# Reshaping a minibinder along the strands of a galectin

A lone tyrosine stood out at this site on a teleost fish galectin, the only aromatic residue touched by the starting 68-residue minibinder. Every structure and binding effect described here was computed rather than measured.

Target: MLITINGQVKPNAKMFTVDFLRGKDIAFHFNPRFNEGGKQAIVRNHKMGDRWGKEERGIQTQFPFVPNTPFEMKILCTFNEFKVAVNNTQVLEFKHRIRELSQINRLSIYNDINLASVRAETLP

Starting binder: MSSRKKTIKIIEFEVPENSVTIDLDPEFLEGLLEEIRKSGSKDYDGFRYEIKKETENSVTLVPTKLPN

In silico complex, binder last:
Amino acid sequence: MLITINGQVKPNAKMFTVDFLRGKDIAFHFNPRFNEGGKQAIVRNHKMGDRWGKEERGIQTQFPFVPNTPFEMKILCTFNEFKVAVNNTQVLEFKHRIRELSQINRLSIYNDINLASVRAETLP
Amino acid sequence: MSSRKKTIKIIEFEVPENSVTIDLDPEFLEGLLEEIRKSGSKDYDGFRYEIKKETENSVTLVPTKLPN
């Protein structure tokens, strides 16, 4: 499954969030933050049974989101992980913690973002 | 002669702004599309969905906010 998000970070954004959901649980929480103690970070986690797991923060590139600038983000769910690319550059991977992949069937996008489109496609 | 099986591989939502929650369950999406094809549109969760474009393997939906 490949998700393509075309959007634009709002001016003076504090954060935005993409959640891949399994019922009430969050299989993949993707949370770019624009000023966390004066620094930019992308926080990832899962939530199960109303409890957050361990945060992951490493990224493979510089922070890819520019306020007030359109972007294209692709999120690929493979058998082993989510892979996130922004403007055709891979930024991070997140190993699956919730492994019932067929039950991860809702997507929520919110906070300081303007959306143009969300595309969902199944790959062979 | 057998026709090609039509399998929707791509669904696109043209979302103008703000937050969205999208159900990607295949059975839900199949039912939504079926109702739009029969009736021209489908109202769901505060939006009216219409098909903007459809090809052999893709559909583009346009949600329009319903009046409060």
């Amino acid at each position: 499954m490949l998700i393509t998000i075309n959007g634009q970070v709002k001016p003076n954004a504090k954060m935005f969030t993409v959640d891949f959901l399994r019922g009430k649980d969050i299989a993949f929480h993707f949370n770019p933050r624009f000023n966390e103690g004066g620094k930019q970070a992308i926080v990832r986690n899962h939530k199960m049974g109303d409890r957050w797991g361990k945060e992951e923060r490493g990224i493979q590139t510089q922070f890819p989101f520019v306020p007030n600038t359109p972007f294209e983000m692709k999120i690929l769910c493979t058998f082993n992980e989510f892979k996130v690319a922004v403007n055709n550059t891979q930024v991070l991977e997140f190993k699956h913690r919730i492994r019932e992949l067929s039950q991860i069937n809702r997507l929520s996008i919110y906070n300081d973002i303007n959306l143009a489109s969300v595309r969902a496609e199944t790959l062979p | 002669m057998s026709s090609r099986k039509k399998t929707i591989k791509i669904i696109e939502f043209e979302v103008p702004e703000n937050s969205v929650t999208i159900d990607l369950d295949p059975e839900f999406l199949e039912g939504l599309l079926e109702e739009i094809r029969k009736s021209g549109s489908k109202d769901y969760d505060g939006f009216r969905y219409e098909i903007k474009k459809e090809t052999e393997n893709s559909v583009t939906l346009v949600p329009t906010k319903l009046p409060n």

The binder's first strand and adjoining loops formed backbone hydrogen bonds along target Leu115 to Thr122. Its second strand and the following loop paired with target Asn105 to Ile109, while binder Ser19 rested against that target tyrosine, Tyr110. Each round mutated the incumbent, the best design so far.

## Round 1: E14D

The predicted binding verdict on E14D was steady, and the incumbent stayed. Binder Glu14, in the first strand, only grazed target Ala116 and Ser117. The shorter aspartate did the same, so there was probably little to lose.

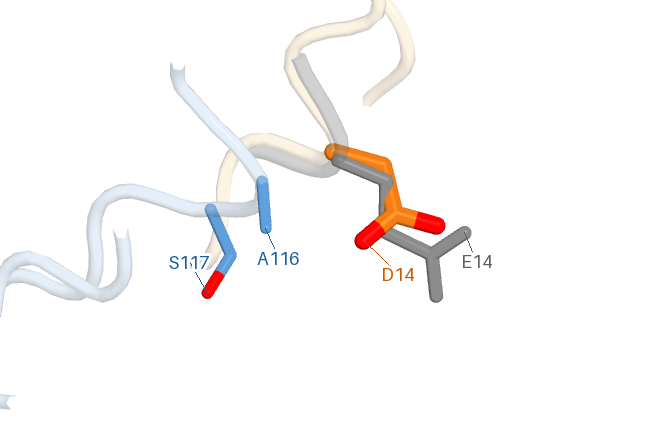
E14D beside target Ala116 and Ser117, with the old side chain gray, the new one orange and target residues blue. Here and below, any dashes link polar atoms that lie close in one sampled model; the text counts only contacts that most of the models share.

## Round 2: I10Q/L24Y

Against the target, the I10Q/L24Y variant was predicted to perform on par with the incumbent and was not kept. In the first strand, glutamine lay against target Arg119 and Glu121 as isoleucine had. The loop tyrosine left target Ala120 but reached Met1, Phe20, Arg106 and Leu107, and hydrogen-bonded to the Ile104 backbone. The wider footprint brought no evident net benefit.

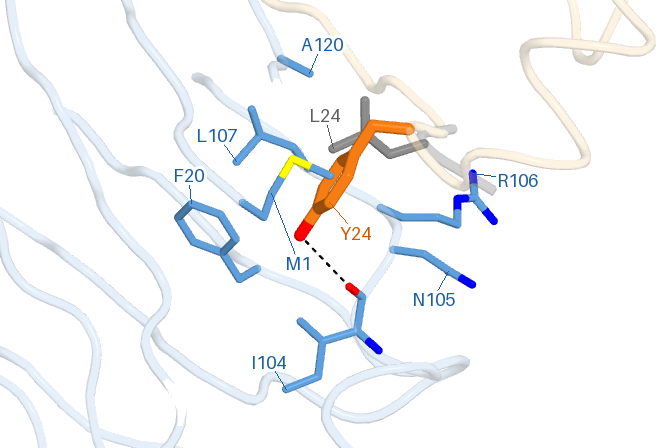
L24Y among target Met1, Phe20, Ile104, Asn105, Arg106, Leu107 and Ala120.

## Round 3: F13Y/V15I

If I had to sum up the prediction for F13Y/V15I in a word, it would be neutral, and neither mutation was retained. Binder Tyr13 preserved the first strand's backbone bond to target Val118. In the following loop, binder Ile15 still touched target Leu115 and also reached Val118. Both were conservative changes that left the strand pairing intact.

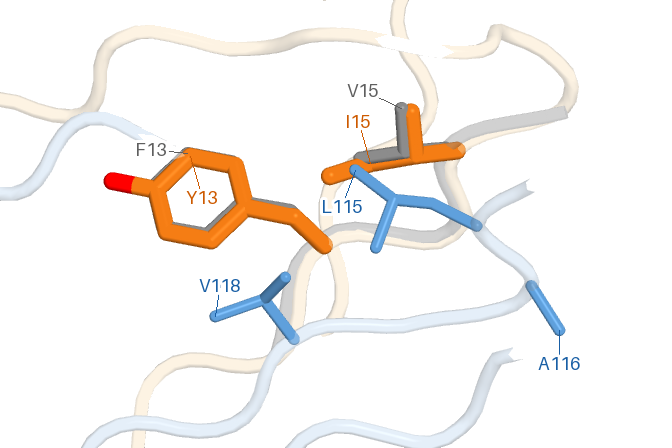
F13Y/V15I with target Leu115, Ala116 and Val118.

## Round 4: F13S/V20F

Introduced into this binder, F13S/V20F was a setback for predicted binding and was dropped. Binder Ser13 lost the backbone bond to target Val118, while the second strand's new phenylalanine leaned on target Val118 instead of Ile109 and Leu115. Backbone bonds from binder Val15 and Glu17 disappeared too. The bulky ring may have disturbed the pairing, though the serine could have contributed.

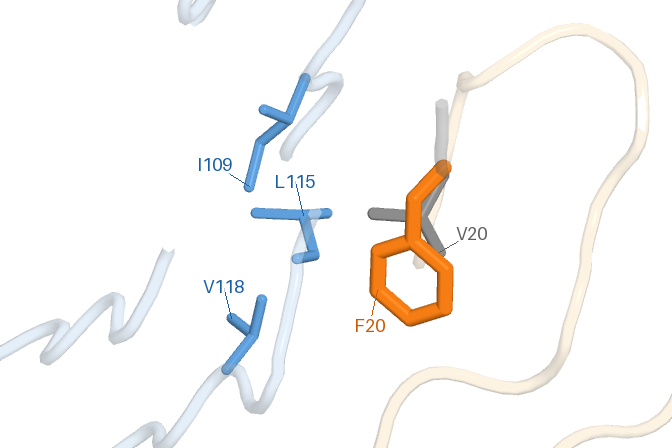
V20F with target Ile109, Leu115 and Val118.

## Round 5: I10T/D23N

For I10T/D23N, the computed verdict was improved binding, and the pair entered the incumbent. Each kept its predecessor's partners: binder Thr10 met target Arg119 and Glu121, and binder Asn23, in the second strand, met target Arg106. Elsewhere, binder Lys9 added a hydrogen bond to target Thr122, and binder Asn18 reached target Lys10. The local contacts did not explain the gain, and neither mutation could be credited alone.

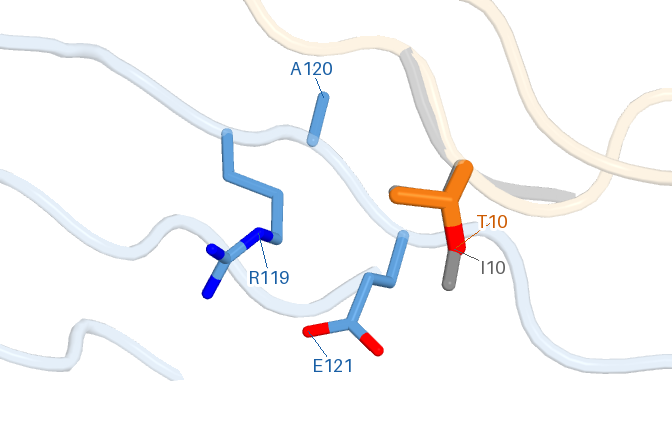
I10T beside target Arg119, Ala120 and Glu121.

## Round 6: V20I

The V20I variant was modelled as performing better against the target than the incumbent, and replaced it. Binder Ile20 kept the backbone bond to target Ile109, yet lacked valine's side-chain contacts with target Ile109 and Leu115. A slightly larger, still beta-branched side chain may have suited this hydrophobic stretch of strand, but the contacts themselves offered no explanation.

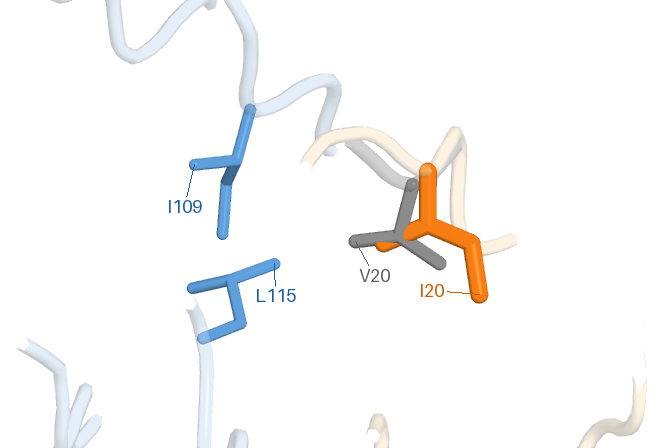
V20I beside target Ile109 and Leu115.

## Round 7: E12T/N18S

In a word, the prediction for E12T/N18S was better, and both were carried forward. Binder Glu12, in the first strand, had formed a salt bridge with target Arg119, which threonine merely brushed. In the loop, binder Asn18 had simply rested against target Lys10, whereas serine hydrogen-bonded to target Lys10, Asn114 and the Ile113 backbone. A small hydroxyl fitting among polar groups was a plausible benefit, although neither mutation was tried alone.

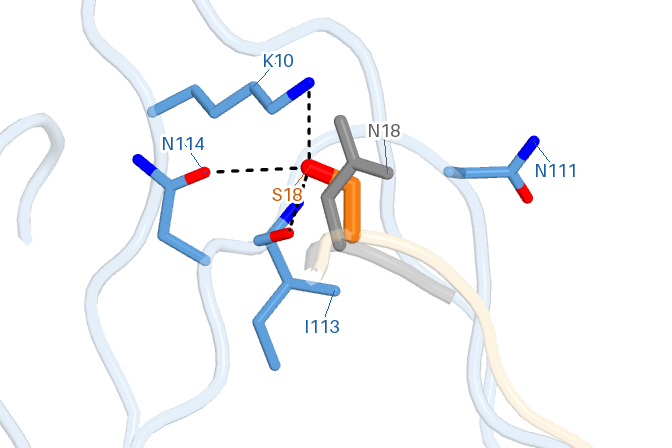
N18S among target Lys10, Asn111, Ile113 and Asn114.

## Round 8: F13S/P16Y

Introducing F13S/P16Y was a neutral change for predicted binding, so the incumbent stood. This time binder Ser13 held the backbone bond to target Val118, suggesting that the ring was not essential for pairing. The loop tyrosine settled against target Ala116, where proline had only skimmed target Leu115. Compensation between the mutations remained possible.

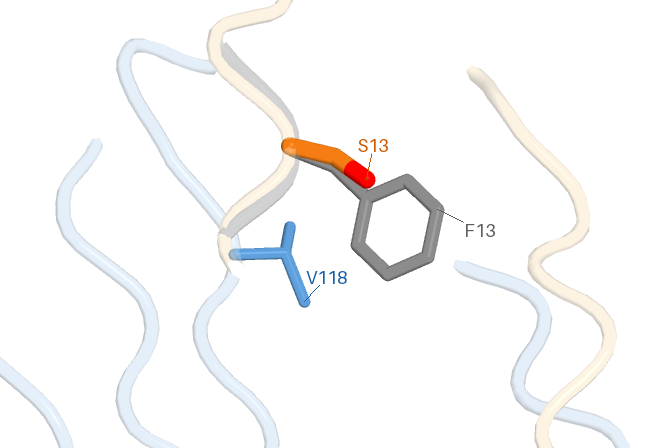
F13S opposite target Val118.

## Round 9: T12L

The binding verdict computed for T12L was steady, and threonine stayed. Leucine restored close contact with target Arg119, and binder Phe13 gained contact with target Val118. Covering more of the arginine with a hydrophobic side chain apparently added little.

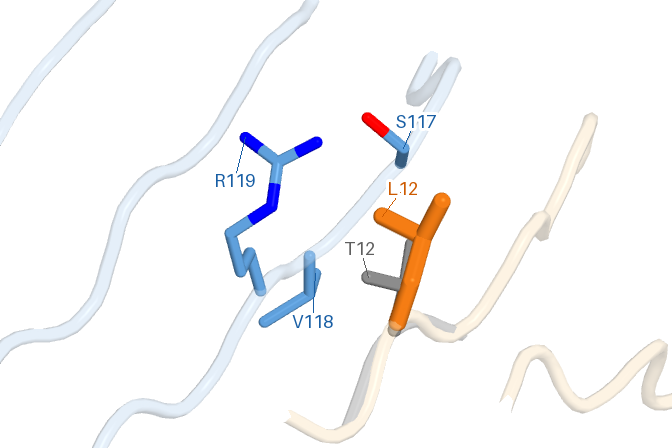
T12L beside target Ser117, Val118 and Arg119.

## Round 10: I11V

Against the target, the I11V variant was predicted to match the incumbent and was not adopted. Either residue made the first strand's backbone bond to target Ala120. Both are beta-branched and comfortable in strands, which probably made the exchange easy.

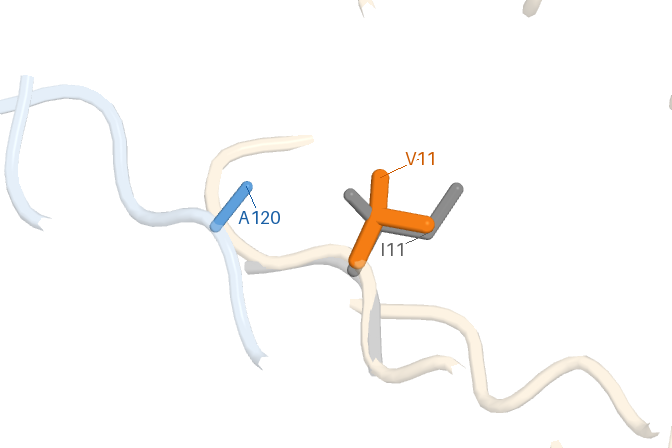
I11V opposite target Ala120.

## Round 11: I11L/I20A

My word for the I11L/I20A prediction would be worse, by a large margin, and the pair was discarded. The backbone bonds to target Ala120 and Ile109 survived, but binder Ser18 lost its hydrogen bonds to target Lys10, Ile113 and Asn114. Alanine may have left too little bulk to support the nearby loop, though the leucine's share was unresolved.

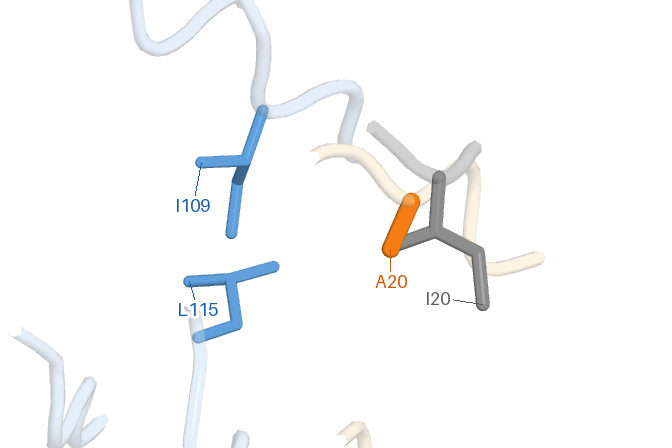
I20A with target Ile109 and Leu115.

## Round 12: I20V

Introduced into this binder, the reversion I20V was a setback for modelled binding, so isoleucine remained. Valine again nestled against target Ile109 and Leu115, but binder Ser18 lost its bond to the target Ile113 backbone, and binder Leu24 left target Ala120. This agreed with round 6 and hinted that isoleucine acted through the seating of the surrounding segment.

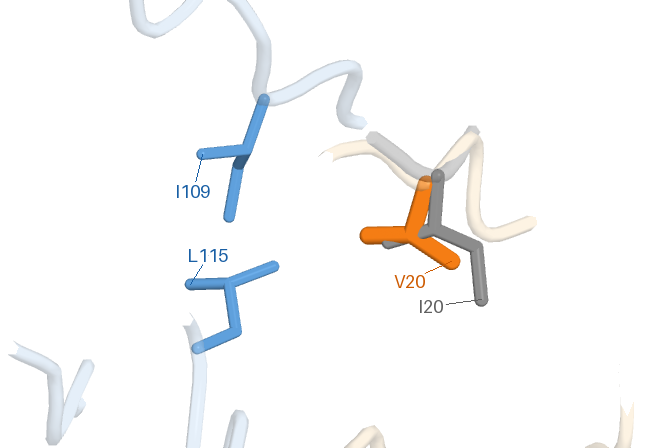
I20V with target Ile109 and Leu115.

## Round 13: E14L

The verdict on E14L was steady predicted binding, leaving the incumbent in place. Like glutamate and aspartate, leucine scarcely reached target Ala116 and Ser117. Binder Ser18 lost its bond to the target Ile113 backbone here too, so that loss alone did not seem decisive.

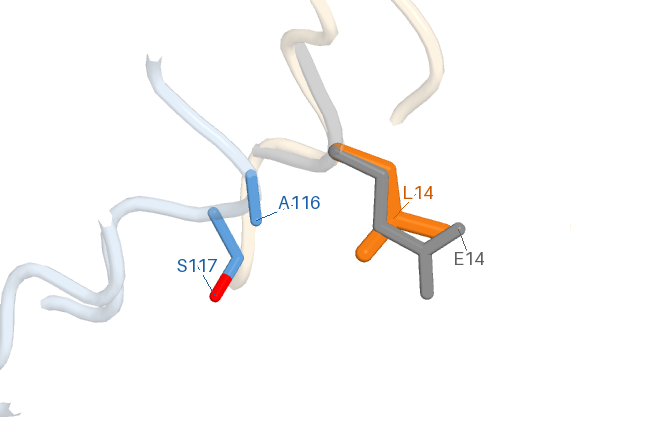
E14L beside target Ala116 and Ser117.

## Round 14: I20M/L24P

The I20M/L24P variant was predicted to perform far worse than the incumbent and was set aside. Methionine kept the backbone bond to target Ile109. Proline, which has no amide hydrogen to donate, lost the one to target Asn105 and traded contact with target Ala120 for Met1, Asn105 and Arg106. Binder Ser18 also lost its hydrogen bonds to the target. Either mutation could have unsettled the second strand.

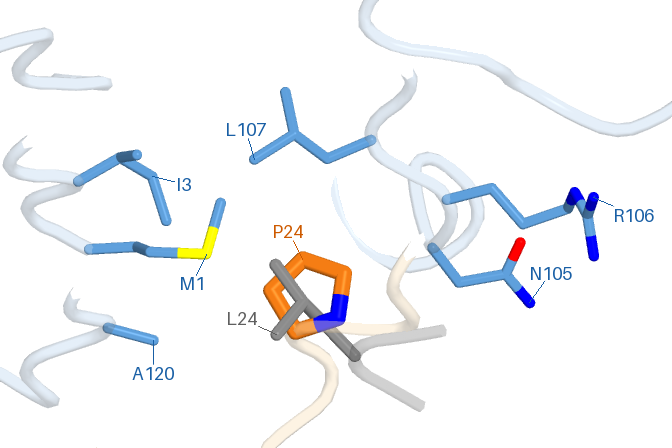
L24P among target Met1, Ile3, Asn105, Arg106, Leu107 and Ala120.

## Round 15: V15I/L24K

Summed up briefly, V15I/L24K was much worse in the prediction and went no further. Binder Ile15 again added contact with target Val118. Lysine left target Ala120 for Met1, Ile3 and Asn105 and bonded to the Ile104 backbone, while binder Asp25 lost its backbone bond to target Asn105. Since V15I had been tolerated in round 3, I suspected the charge among hydrophobic neighbours, but no variant isolated it.

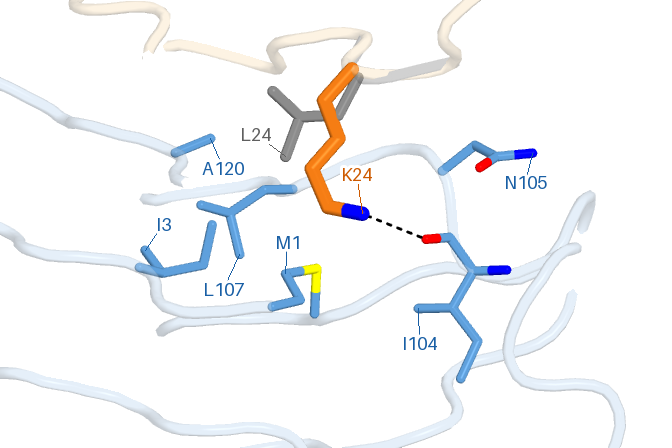
L24K among target Met1, Ile3, Ile104, Asn105, Leu107 and Ala120.

## Round 16: K9T

In this binder, K9T was a neutral change for computed binding, and lysine was retained. This loop position, just before the first strand, held target Thr122 backbone to backbone with either residue, which probably explained its indifference to length and charge.

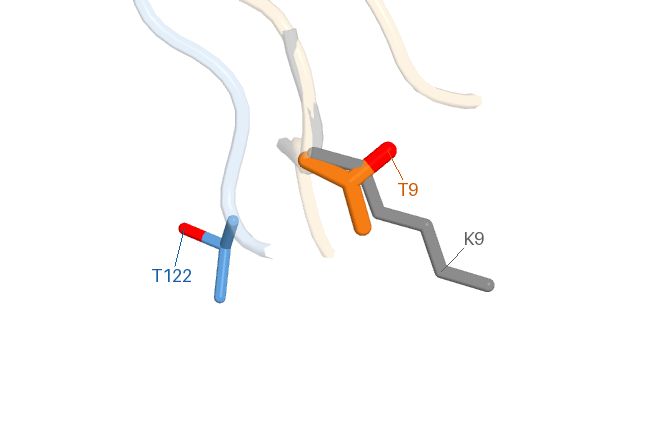
K9T opposite target Thr122.

## Round 17: V15Y

The predicted verdict on V15Y was worsened binding, and valine stayed. Tyrosine preserved the backbone bond to target Ala116 but gave up the hydrophobic contact with target Leu115, and binder Ser18 lost its bond to target Lys10. The ring was perhaps too large for a spot that had accommodated valine and isoleucine.

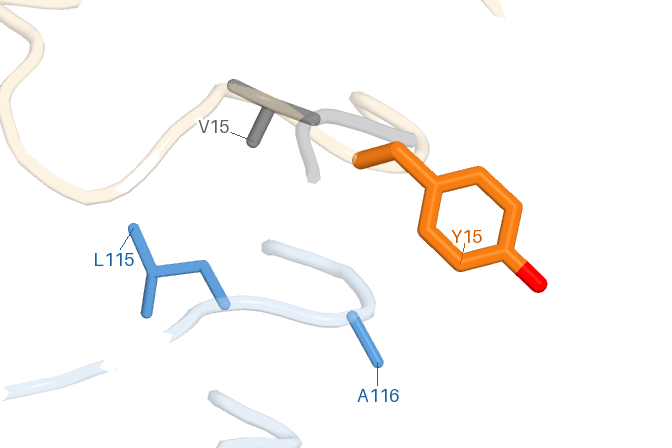
V15Y beside target Leu115 and Ala116.

## Round 18: F13W/I20T

Against the target, the F13W/I20T variant was predicted to fall far short of the incumbent and was not kept. Both positions held their backbone bonds, tryptophan reached target Ala120, and threonine touched target Ile109 and Leu115. Binder Ser18, however, lost its hydrogen bonds to the target. Threonine's hydroxyl may have been poorly suited to those greasy neighbours, though the large indole could also have been responsible.

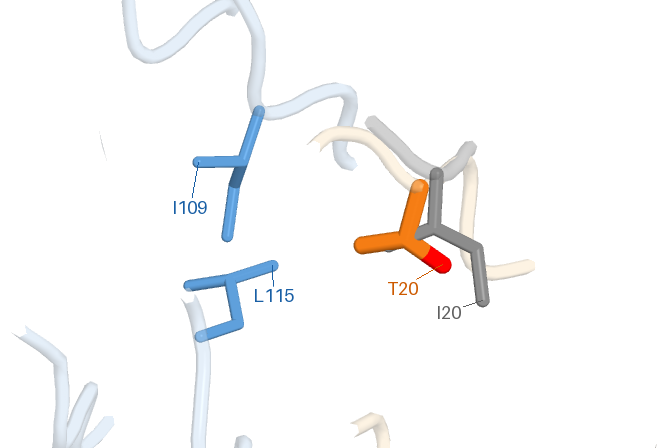
I20T with target Ile109 and Leu115.

## The final design and what the target favored

The best design was the incumbent from round 7, carrying I10T/E12T/N18S/V20I/D23N. It was predicted to bind far better than the start, and its interface was modelled with confidence.

Final binder: MSSRKKTIKTITFEVPESSITINLDPEFLEGLLEEIRKSGSKDYDGFRYEIKKETENSVTLVPTKLPN

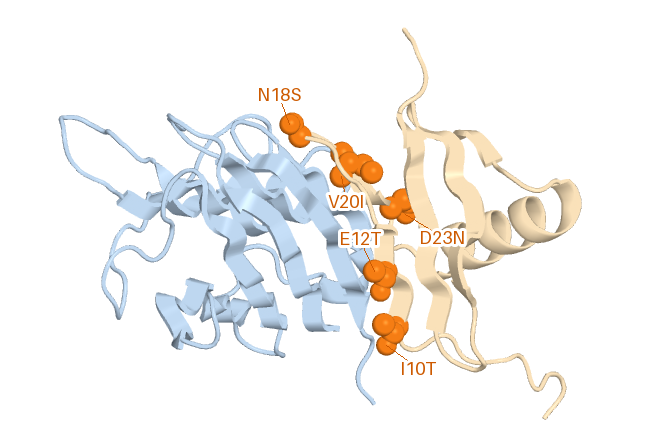
The whole final complex, with the target pale blue, the binder pale orange and side chains that differ from the start as orange spheres.

The predictions favored an interface built on backbone pairing. Binder positions 9, 11, 13, 15 and 17 followed target Thr122 back to Leu115, while binder positions 20, 22, 24 and 25 followed target Ile109 back to Asn105. Binder side chains from 9 to 14 were fairly permissive, and extra contacts did not reliably help.

The preferences were sharper around the connecting loop and second strand. The models favored isoleucine at binder position 20 and a compact hydrophobic residue at 15, against target Leu115. The best design also had a small hydrogen-bonding serine at 18, facing target Lys10, Ile113 and Asn114, and aliphatic residues at binder positions 22 and 24, against target Val118 and Ala120. Binder Ser18 was favored together with Thr12, and the uncharged polar Thr10 together with Asn23.

The predictions argued directly against tyrosine at binder position 15 and a return to valine at 20. Less certainly, because the mutations came in pairs, they argued against alanine, threonine, methionine or phenylalanine at 20 and proline or lysine at 24. Above all, they favored keeping the strands paired and the loop at binder Ser18 hydrogen-bonded to the target.